The target is a DHHA1 domain-containing protein from flowering plants (Mesangiospermae): MQKAVKVATEMADTAIADGKAFCISPIDVGLDPAAAREAVVKVMEKKGLPIMVFSKDAVTNKAVVYAGVPVNGDTSKGLEVSEWLTAALGPIKGRCGKGKGGLAQGQGTHATHMKEAMDIATEFASMKLR

The starting design is a 91-residue minibinder: SEEEELREIRRLVRRVVEALRRLGISEAAAEEVERAVEKGWPFLIFDPETGKLYVDAAFGGEDAFEDEEAREFAIEQLREVLRELEEAARQ

Computed backbone of the complex, before any changes:
Amino acid sequence: MQKAVKVATEMADTAIADGKAFCISPIDVGLDPAAAREAVVKVMEKKGLPIMVFSKDAVTNKAVVYAGVPVNGDTSKGLEVSEWLTAALGPIKGRCGKGKGGLAQGQGTHATHMKEAMDIATEFASMKLR
Amino acid sequence: SEEEELREIRRLVRRVVEALRRLGISEAAAEEVERAVEKGWPFLIFDPETGKLYVDAAFGGEDAFEDEEAREFAIEQLREVLRELEEAARQ
């Protein structure tokens, strides 16, 4: 079983148990965007909720961020994946594109601020999904 | 303008490919950069500690660069990666 997928799934289970409609999860895949994508896709398939994963590399001070919002469920109401990711990338001075199919990818160069990025991601999704 | 941005993108790709070659990074990586740029919305991440270049074009499409935002994104990605590759080559 993929370690990052397992961690993200456990975080999603915790979010569901806490009554949250979305999941924010740190994972440990270094700077590998394909591994981050796999974690997002697998958790959405299994749990059906929006998720954003963050992976940082302390030596380079870079982070990879991947987000997914299910396109065919009530949990997609009001939360648009590229807007969510753009908001979260602010503290790590990141950028992302518009995304595709409810998935979006970004990267940042101030990974020491990743906790702030995760807090903003939480606040943004909480406001959009009330 | 669109013409100026496309010209800049082509120039940046040449310089990235040249920098990859100076570092001895495989021709496969250079080909991946070219493919990702052709698809639009390239994500390029260089790890100078391992010398690995990550390339992802999952969000590209057939109409690459009709969108001004896609062209600007590609320019930003290529410039950042080039800066890092050139810094690595000086070390």

The site centers on the target strand running from Leu103 to Gln107. On one side lie the target's Leu31, Pro33 and Lys62, and on the other is a loop rich in glycine and positive charge, Arg95 to Lys100. The binder meets this surface with two strands, nearby loops and its third helix.

Every structure and outcome here comes from a computational prediction, and none has been measured. Each round applies swaps to the parent sequence, the best design so far. Swapped residues always belong to the binder, and the residues they touch belong to the target.

## Round 1: Leu44Met, Glu49Arg

Leu44, in the first strand, makes a backbone hydrogen bond to Gln107, while loop residue Glu49 rests on Val59. The prediction is that this variant will gain affinity for the target.

Met44 keeps the backbone bond, and Arg49 reaches Thr60 as well as Val59. A positive charge may suit the neighborhood of the target's Asp57, though either swap could be responsible. Both enter the parent sequence.

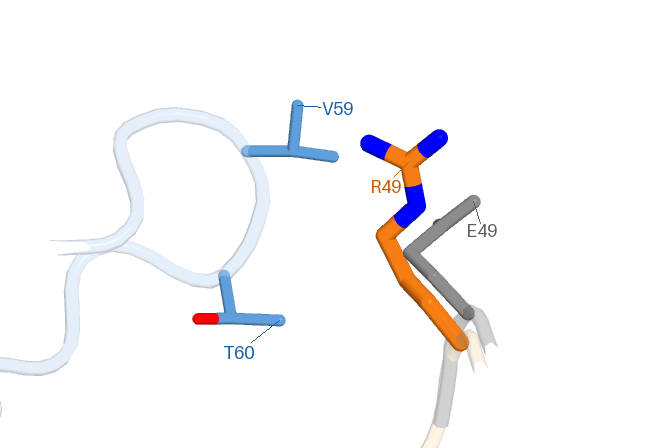
Glu49Arg beside Val59 and Thr60, with the old side chain gray, the new one orange and target residues blue. Throughout, dashed lines are the polar contacts of just the one model drawn; the discussion ignores those that don't recur across predictions.

## Round 2: Val16Ala, Ala70Asp, Gln77Asn

Val16 in the first helix and Ala70 in the third have no lasting target contact, and Gln77, also in the third, grazes Arg95 and Gln107. With these swaps, modelled binding drops sharply.

Asp70 hydrogen-bonds to the Lys98 backbone, Asn77 only brushes Gln107, and Ala16 stays off the interface. Shorter reach at 77 or looser packing within the binder may outweigh the new bond.

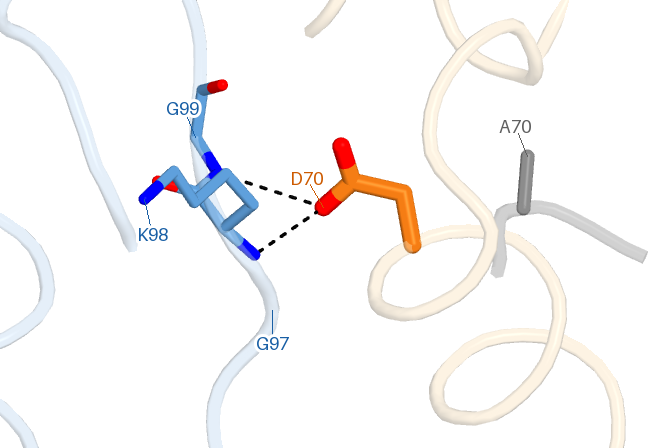
Ala70Asp beside the target's Gly97, Lys98 and Gly99.

## Round 3: Ala70Asp, Gln77Asn, Glu84Asp

The same swaps at 70 and 77 now accompany one at Glu84, which forms a salt bridge from the third helix to Lys62. Introduce all three and you get a decline in predicted binding.

Asp84 keeps the bridge and Asp70 again finds Lys98, but the binder's Trp41 and Ile45 lose some packing. No single cause stands out.

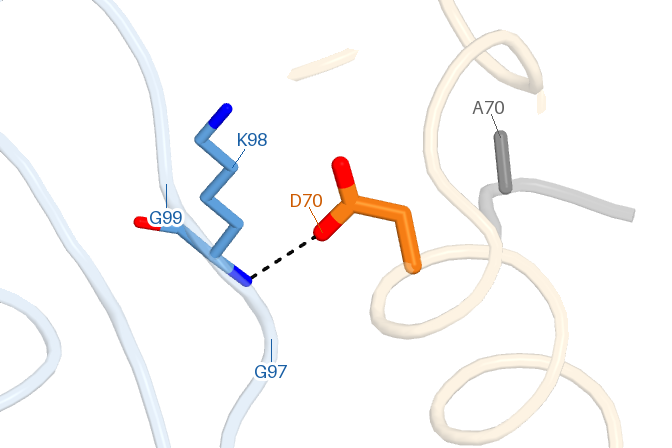
Ala70Asp with target residues Gly97 to Gly99.

## Round 4: Phe43Ala, Gln77Asn

Phe43, in the first strand, lies against Cys96 and Gln105, while Gln77 makes only glancing contact. Our model suggests that shortening both greatly hinders recognition of the target.

Ala43 scarcely reaches Gln105, and Asn77 scarcely reaches Gln107. Trimming both may leave this target strand too loosely covered.

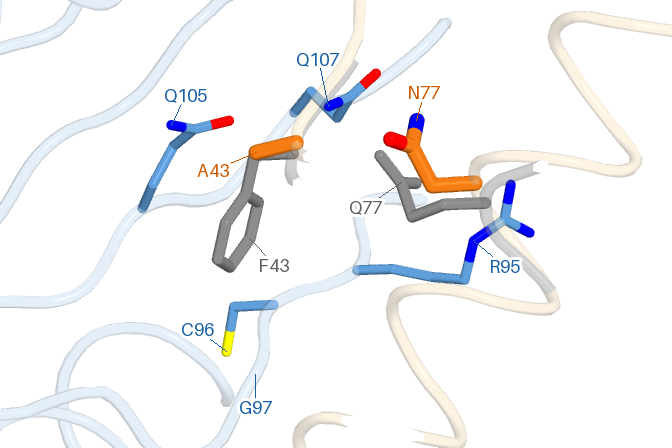
Phe43Ala and Gln77Asn near the target's Arg95, Cys96, Gln105 and Gln107.

## Round 5: Phe43Ala, Phe59Gln, Glu80Arg

Phe43 again gives up its ring, as does loop residue Phe59, which nestles among Tyr66, Gly99, Lys100 and Leu103 to Gln105. Glu80, in the third helix, skims Arg95. So changed, the binder is expected to bind less readily.

Ala43 meets Pro33 and Gln105, and Arg80 hydrogen-bonds to Gln107, but Gln59 retains only Leu103. The new contacts may not repay the lost packing in this combination.

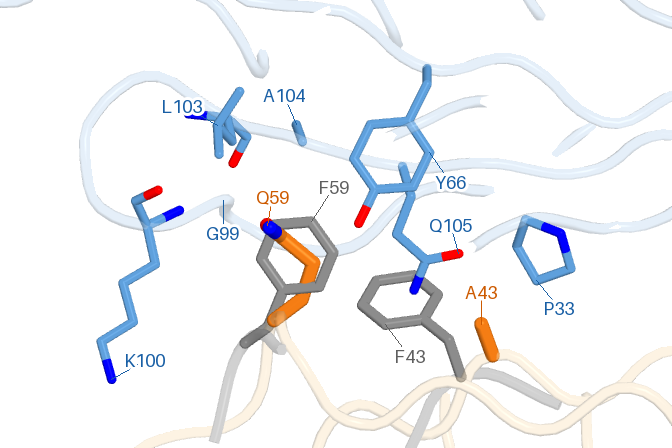
Phe59Gln and Phe43Ala near the target's Pro33, Tyr66, Leu103 and Gln105.

## Round 6: Phe59Gln, Gln77Asn, Glu84Asp

These swaps alter the broadly packed Phe59, the lightly engaged Gln77, and Glu84, the partner of Lys62. Computationally, the variant binds unfavorably compared with the parent sequence.

Gln59 touches only Gln105, which loses its hydrogen bond to the binder's Asp56. Asn77 has now appeared in several losing combinations, making it a suspect, though never tested alone.

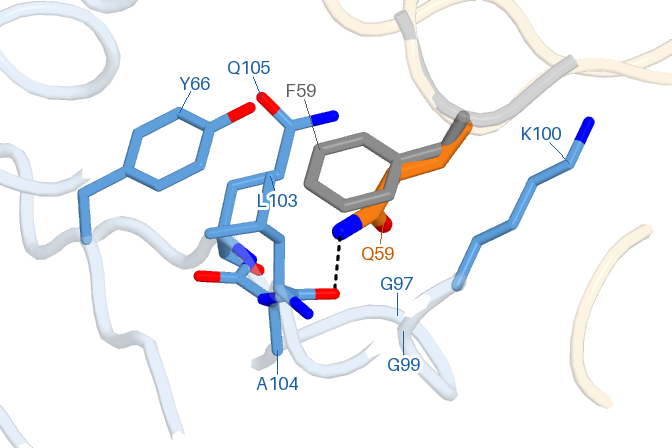
Phe59Gln near the target's Tyr66, Leu103 and Gln105.

## Round 7: Glu80Arg, Glu84Asp

Along the third helix, Glu80 is just within reach of Arg95 and Glu84 pairs with Lys62. This variant is predicted to lose a great deal of affinity.

Arg80 bonds to the Lys93 backbone and Asp84 holds the bridge, while the binder's Ile45 slips off Lys62. An added positive charge near Arg95, or a shorter link to Lys62, could be unsettling the fit.

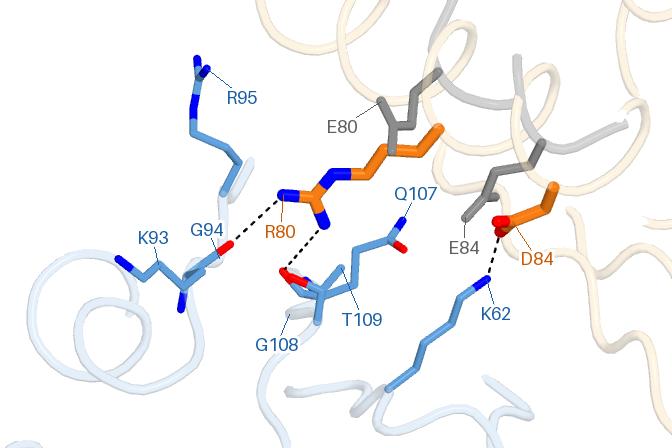
Glu80Arg and Glu84Asp near the target's Lys62, Lys93 and Arg95.

## Round 8: Ser26Pro, Phe43Ala, Ala70Asp

Neither loop residue Ser26 nor Ala70 has a regular partner, while Phe43 covers Cys96 and Gln105. Try these swaps together and binding rises, according to the model.

Ala43 sits against Pro33 and Gln105, Asp70 bonds to the Lys98 backbone, and the binder's Asp56 gains a salt bridge to the target's Arg37. Pro26 stays off the target but may stiffen its loop. Both Ala43 and Asp70 appeared in losing variants, so their company evidently matters. All three swaps join the parent sequence.

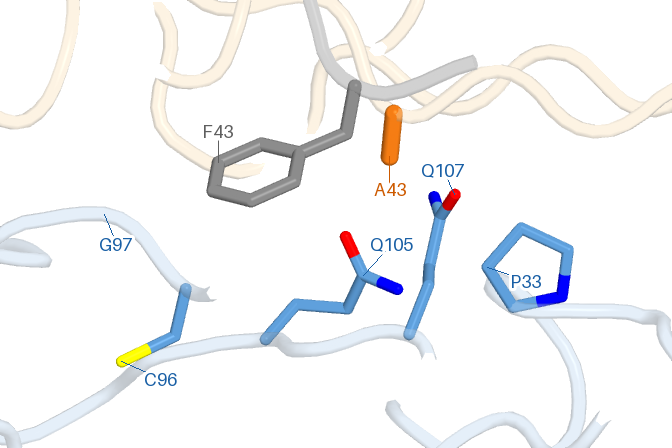
Phe43Ala near the target's Pro33, Cys96 and Gln105.

## Round 9: Phe59Ile, Gln77Tyr

In the updated parent sequence, Phe59 contacts Tyr66, Leu103 and Ala104, and Gln77 hydrogen-bonds to Gln107. Make both swaps and the result is a steep decline in computed binding.

Ile59 keeps only Tyr66. Tyr77 still bonds to Gln107, but the binder's Met44 no longer does, perhaps because the bulky ring pushes the strands apart.

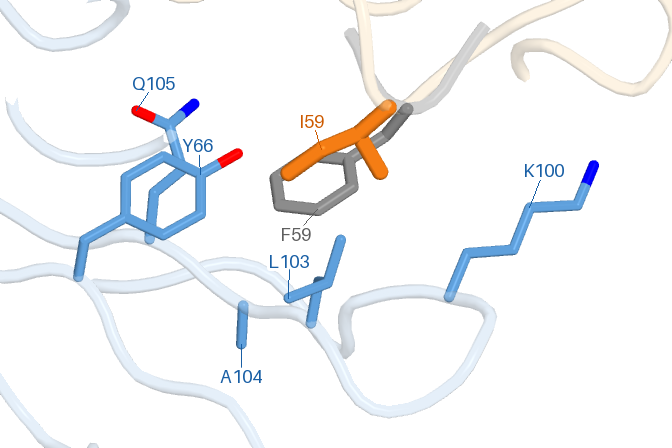
Phe59Ile near the target's Tyr66, Leu103 and Ala104.

## Round 10: Tyr54Met, Asp70Glu

Tyr54, in the second strand, spans Leu31, Asp32 and Pro33, while Asp70 holds Lys98. The model suggests that this pair of swaps severely impairs recognition.

Glu70 adds contacts with Gly97 and Gly99, yet Met54 misses Pro33 and the binder's Phe46 loses its backbone bond to Lys62. A flexible methionine probably covers this patch less well than a flat ring.

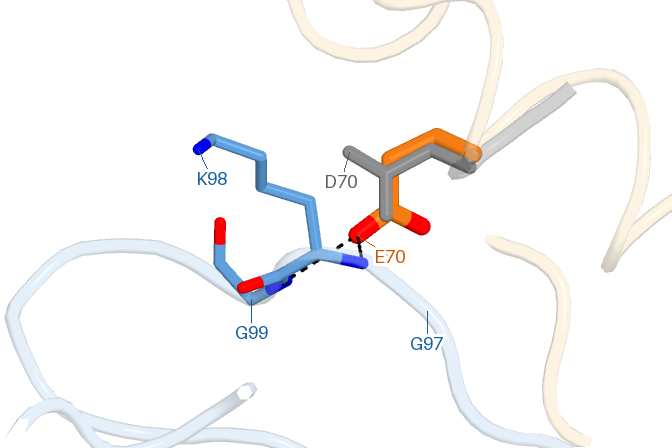
Asp70Glu beside the target's Gly97, Lys98 and Gly99.

## Round 11: Asp47Lys, Phe73Trp, Glu80Leu

First-strand Asp47 touches Leu31, close to the like-charged Asp57. In the third helix, Phe73 lies across Arg95 to Gly97 and Gln107, and Glu80 grazes Lys62. With these swaps, the modelled binder engages far less readily.

Lys47 trades Leu31 for a salt bridge with Asp57, Trp73 adds Gly106, and Leu80 finds no partner. The binder's Pro48 and Gln77 lose packing, so the larger side chains may be displacing their neighbors.

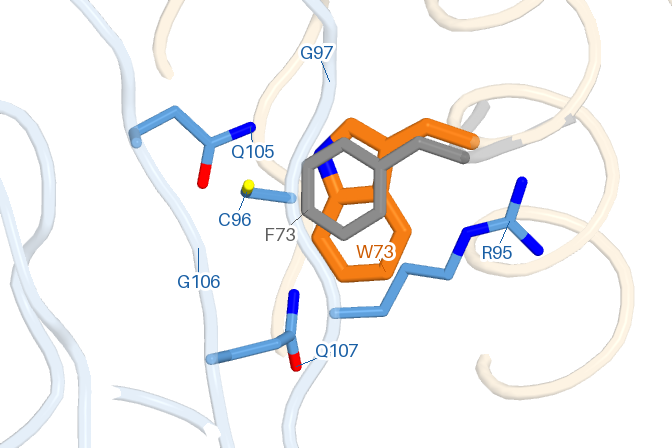
Phe73Trp near the target's Arg95 to Gly97 and Gln105 to Gln107.

## Round 12: Ile45Tyr, Phe59Ile, Asp70Asn

First-strand Ile45 sits against Leu31 and Gln107, Phe59 against Tyr66, Leu103 and Ala104, and Asp70 against Lys98. In the calculation, this variant binds much less favorably than the parent sequence.

Tyr45 adds Pro33 and Val64, Ile59 meets only Tyr66, and Asn70 bonds to the Lys98 and Gly99 backbone. The binder's Met44, Phe46 and Gln77 all lose hydrogen bonds, suggesting that tyrosine wedges the interface open.

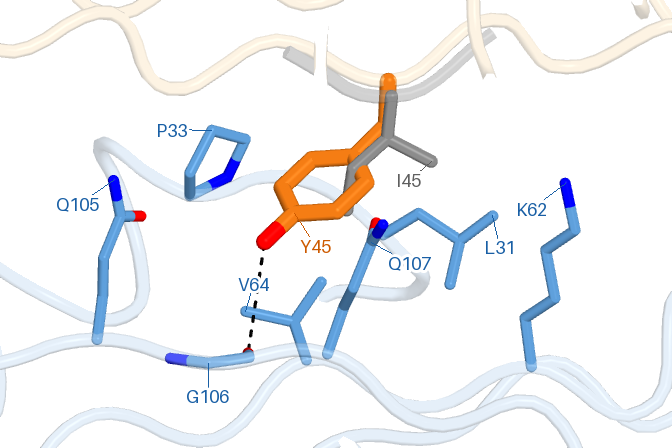
Ile45Tyr near the target's Leu31, Pro33, Val64 and Gln107.

## Round 13: Asp47Tyr, Asp67Trp

Asp47 leans on Leu31, and loop residue Asp67 on Lys98. The variant is expected to give up much of its affinity.

Tyr47 hydrogen-bonds to Asp57 and reaches Thr60, while Trp67 stays on Lys98. However, the binder's Phe46, Pro48 and Arg49 all lose contacts, which points to crowding around position 47.

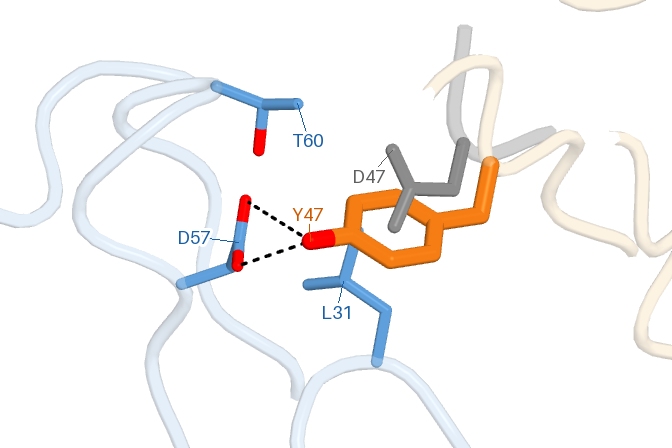
Asp47Tyr near the target's Leu31, Asp57 and Thr60.

## Round 14: Tyr54Ile, Asp67Glu, Glu69Thr

Tyr54 covers Leu31 to Pro33, while Asp67 and third-helix Glu69 both touch Lys98. With this trio, predicted binding falls steeply.

Glu67 and Thr69 keep Lys98, but Ile54 reaches only Pro33, and the backbone bonds from the binder's Met44 and Phe46 disappear. The tyrosine ring may help seat the neighboring strand.

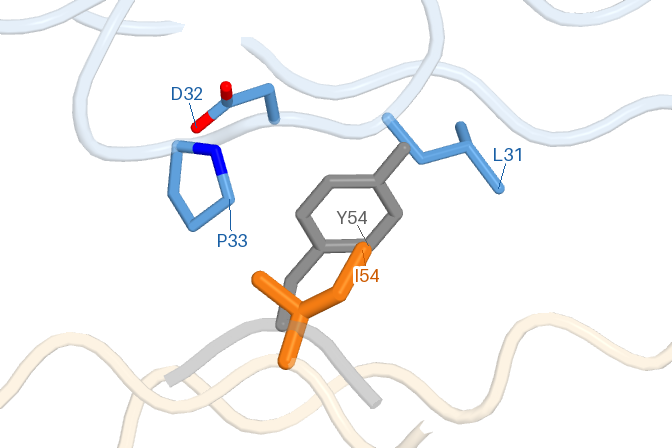
Tyr54Ile beside the target's Leu31, Asp32 and Pro33.

## Round 15: Phe46Pro, Asp56Leu, Phe59Tyr

Phe46 bonds through its backbone to Lys62, second-strand Asp56 pairs with Arg37, and Phe59 rests by Tyr66 and Leu103. Introduce these swaps and you get a large decline in modelled binding.

The model cannot place the binder reliably, so there are no new contacts to read. Proline lacks a backbone NH and suits strands poorly, and leucine cannot form a salt bridge; either could contribute.

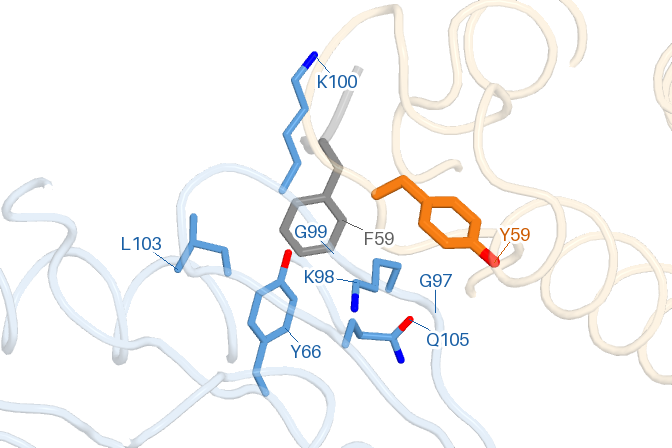
Phe59Tyr, with the variant laid onto the parent's pose, near the target's Tyr66, Lys100 and Leu103.

## Round 16: Tyr54Arg, Asp63Leu

Tyr54 lies over Leu31 to Pro33, and loop residue Asp63 forms a salt bridge with Lys100. Our model indicates that replacing them strongly hinders recognition.

Arg54 pairs with Asp32 but abandons the ring's packing, and Leu63 holds Lys100 only by a backbone bond. The new charge pair apparently cannot make up for what is lost.

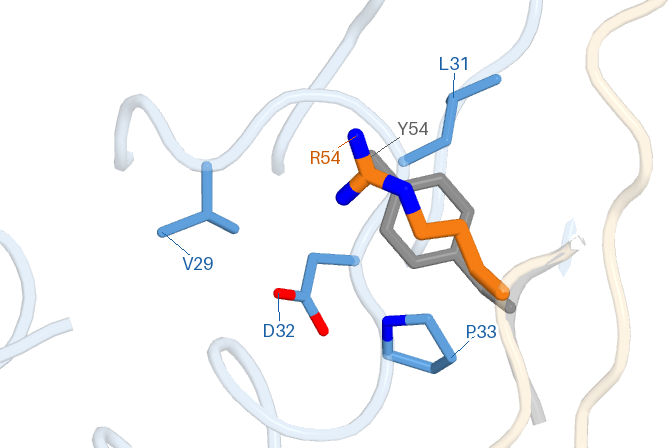
Tyr54Arg near the target's Val29, Leu31, Asp32 and Pro33.

## Round 17: Phe59Gln, Glu69Gln, Glu80Gln

Phe59 contacts Tyr66, Leu103 and Ala104, Glu69 rests on Lys98, and Glu80 brushes Lys62. Carrying three new glutamines, the binder is predicted to bind more readily.

Gln59 hydrogen-bonds to the Leu103 backbone. Gln69 does the same with Cys96 while lying along Gly97 and Lys98, and Gln80 has no stable partner. Gln59 lacked this bond in its earlier, losing combinations, so backbone recognition may explain the gain, though no swap is isolated. All three are kept.

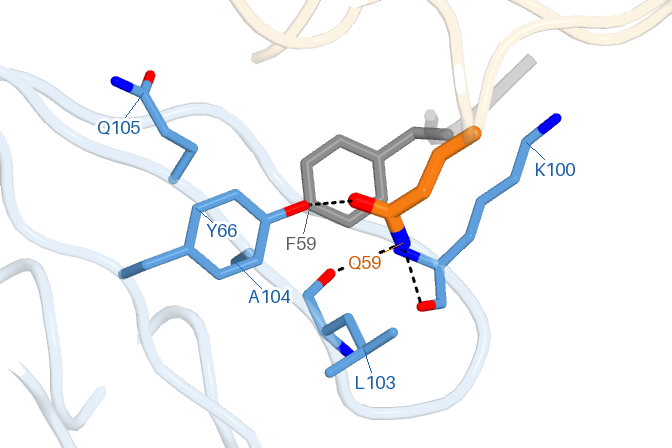
Phe59Gln near the target's Tyr66, Leu103 and Ala104.

## What this target wants

The best design comes from round 17, includes the swaps of rounds 1 and 8, and has a confidently modelled interface. It is predicted to bind far better than the start: SEEEELREIRRLVRRVVEALRRLGIPEAAAEEVERAVEKGWPAMIFDPRTGKLYVDAAQGGEDAFEDEQDREFAIEQLRQVLRELEEAARQ

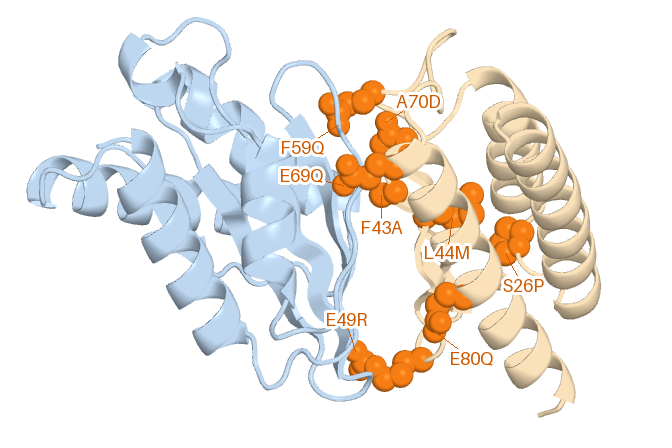
The final complex, with the target pale blue, the binder pale orange and side chains that differ from the start as orange spheres.

The predictions favor a well-seated first strand, with backbone bonds from binder positions 44 and 46 to the target's Gln107 and Lys62. Around it, they favor a compact Ile45 and an aromatic Tyr54 over the target's Leu31 and Pro33, Phe73 against its Arg95 to Gly97, and Gln77 reaching its Gln107.

At the edges, the preferred chemistry is polar. The binder's Gln59, Gln69 and Asp70 bond to target backbone, while its Arg49, Asp56, Asp63 and Glu84 pair with the target's Asp57, Arg37, Lys100 and Lys62, respectively. The rings at binder positions 43 and 59 can go, but only in some combinations.

The predictions disfavor variants with extra bulk at 45, 47, 73 or 77, proline at 46, shorter side chains at 77 or 84, or no ring at 54, although each verdict rests on swaps made in groups. Above all, they discourage gaining side-chain contacts at the cost of the strand's backbone bonds.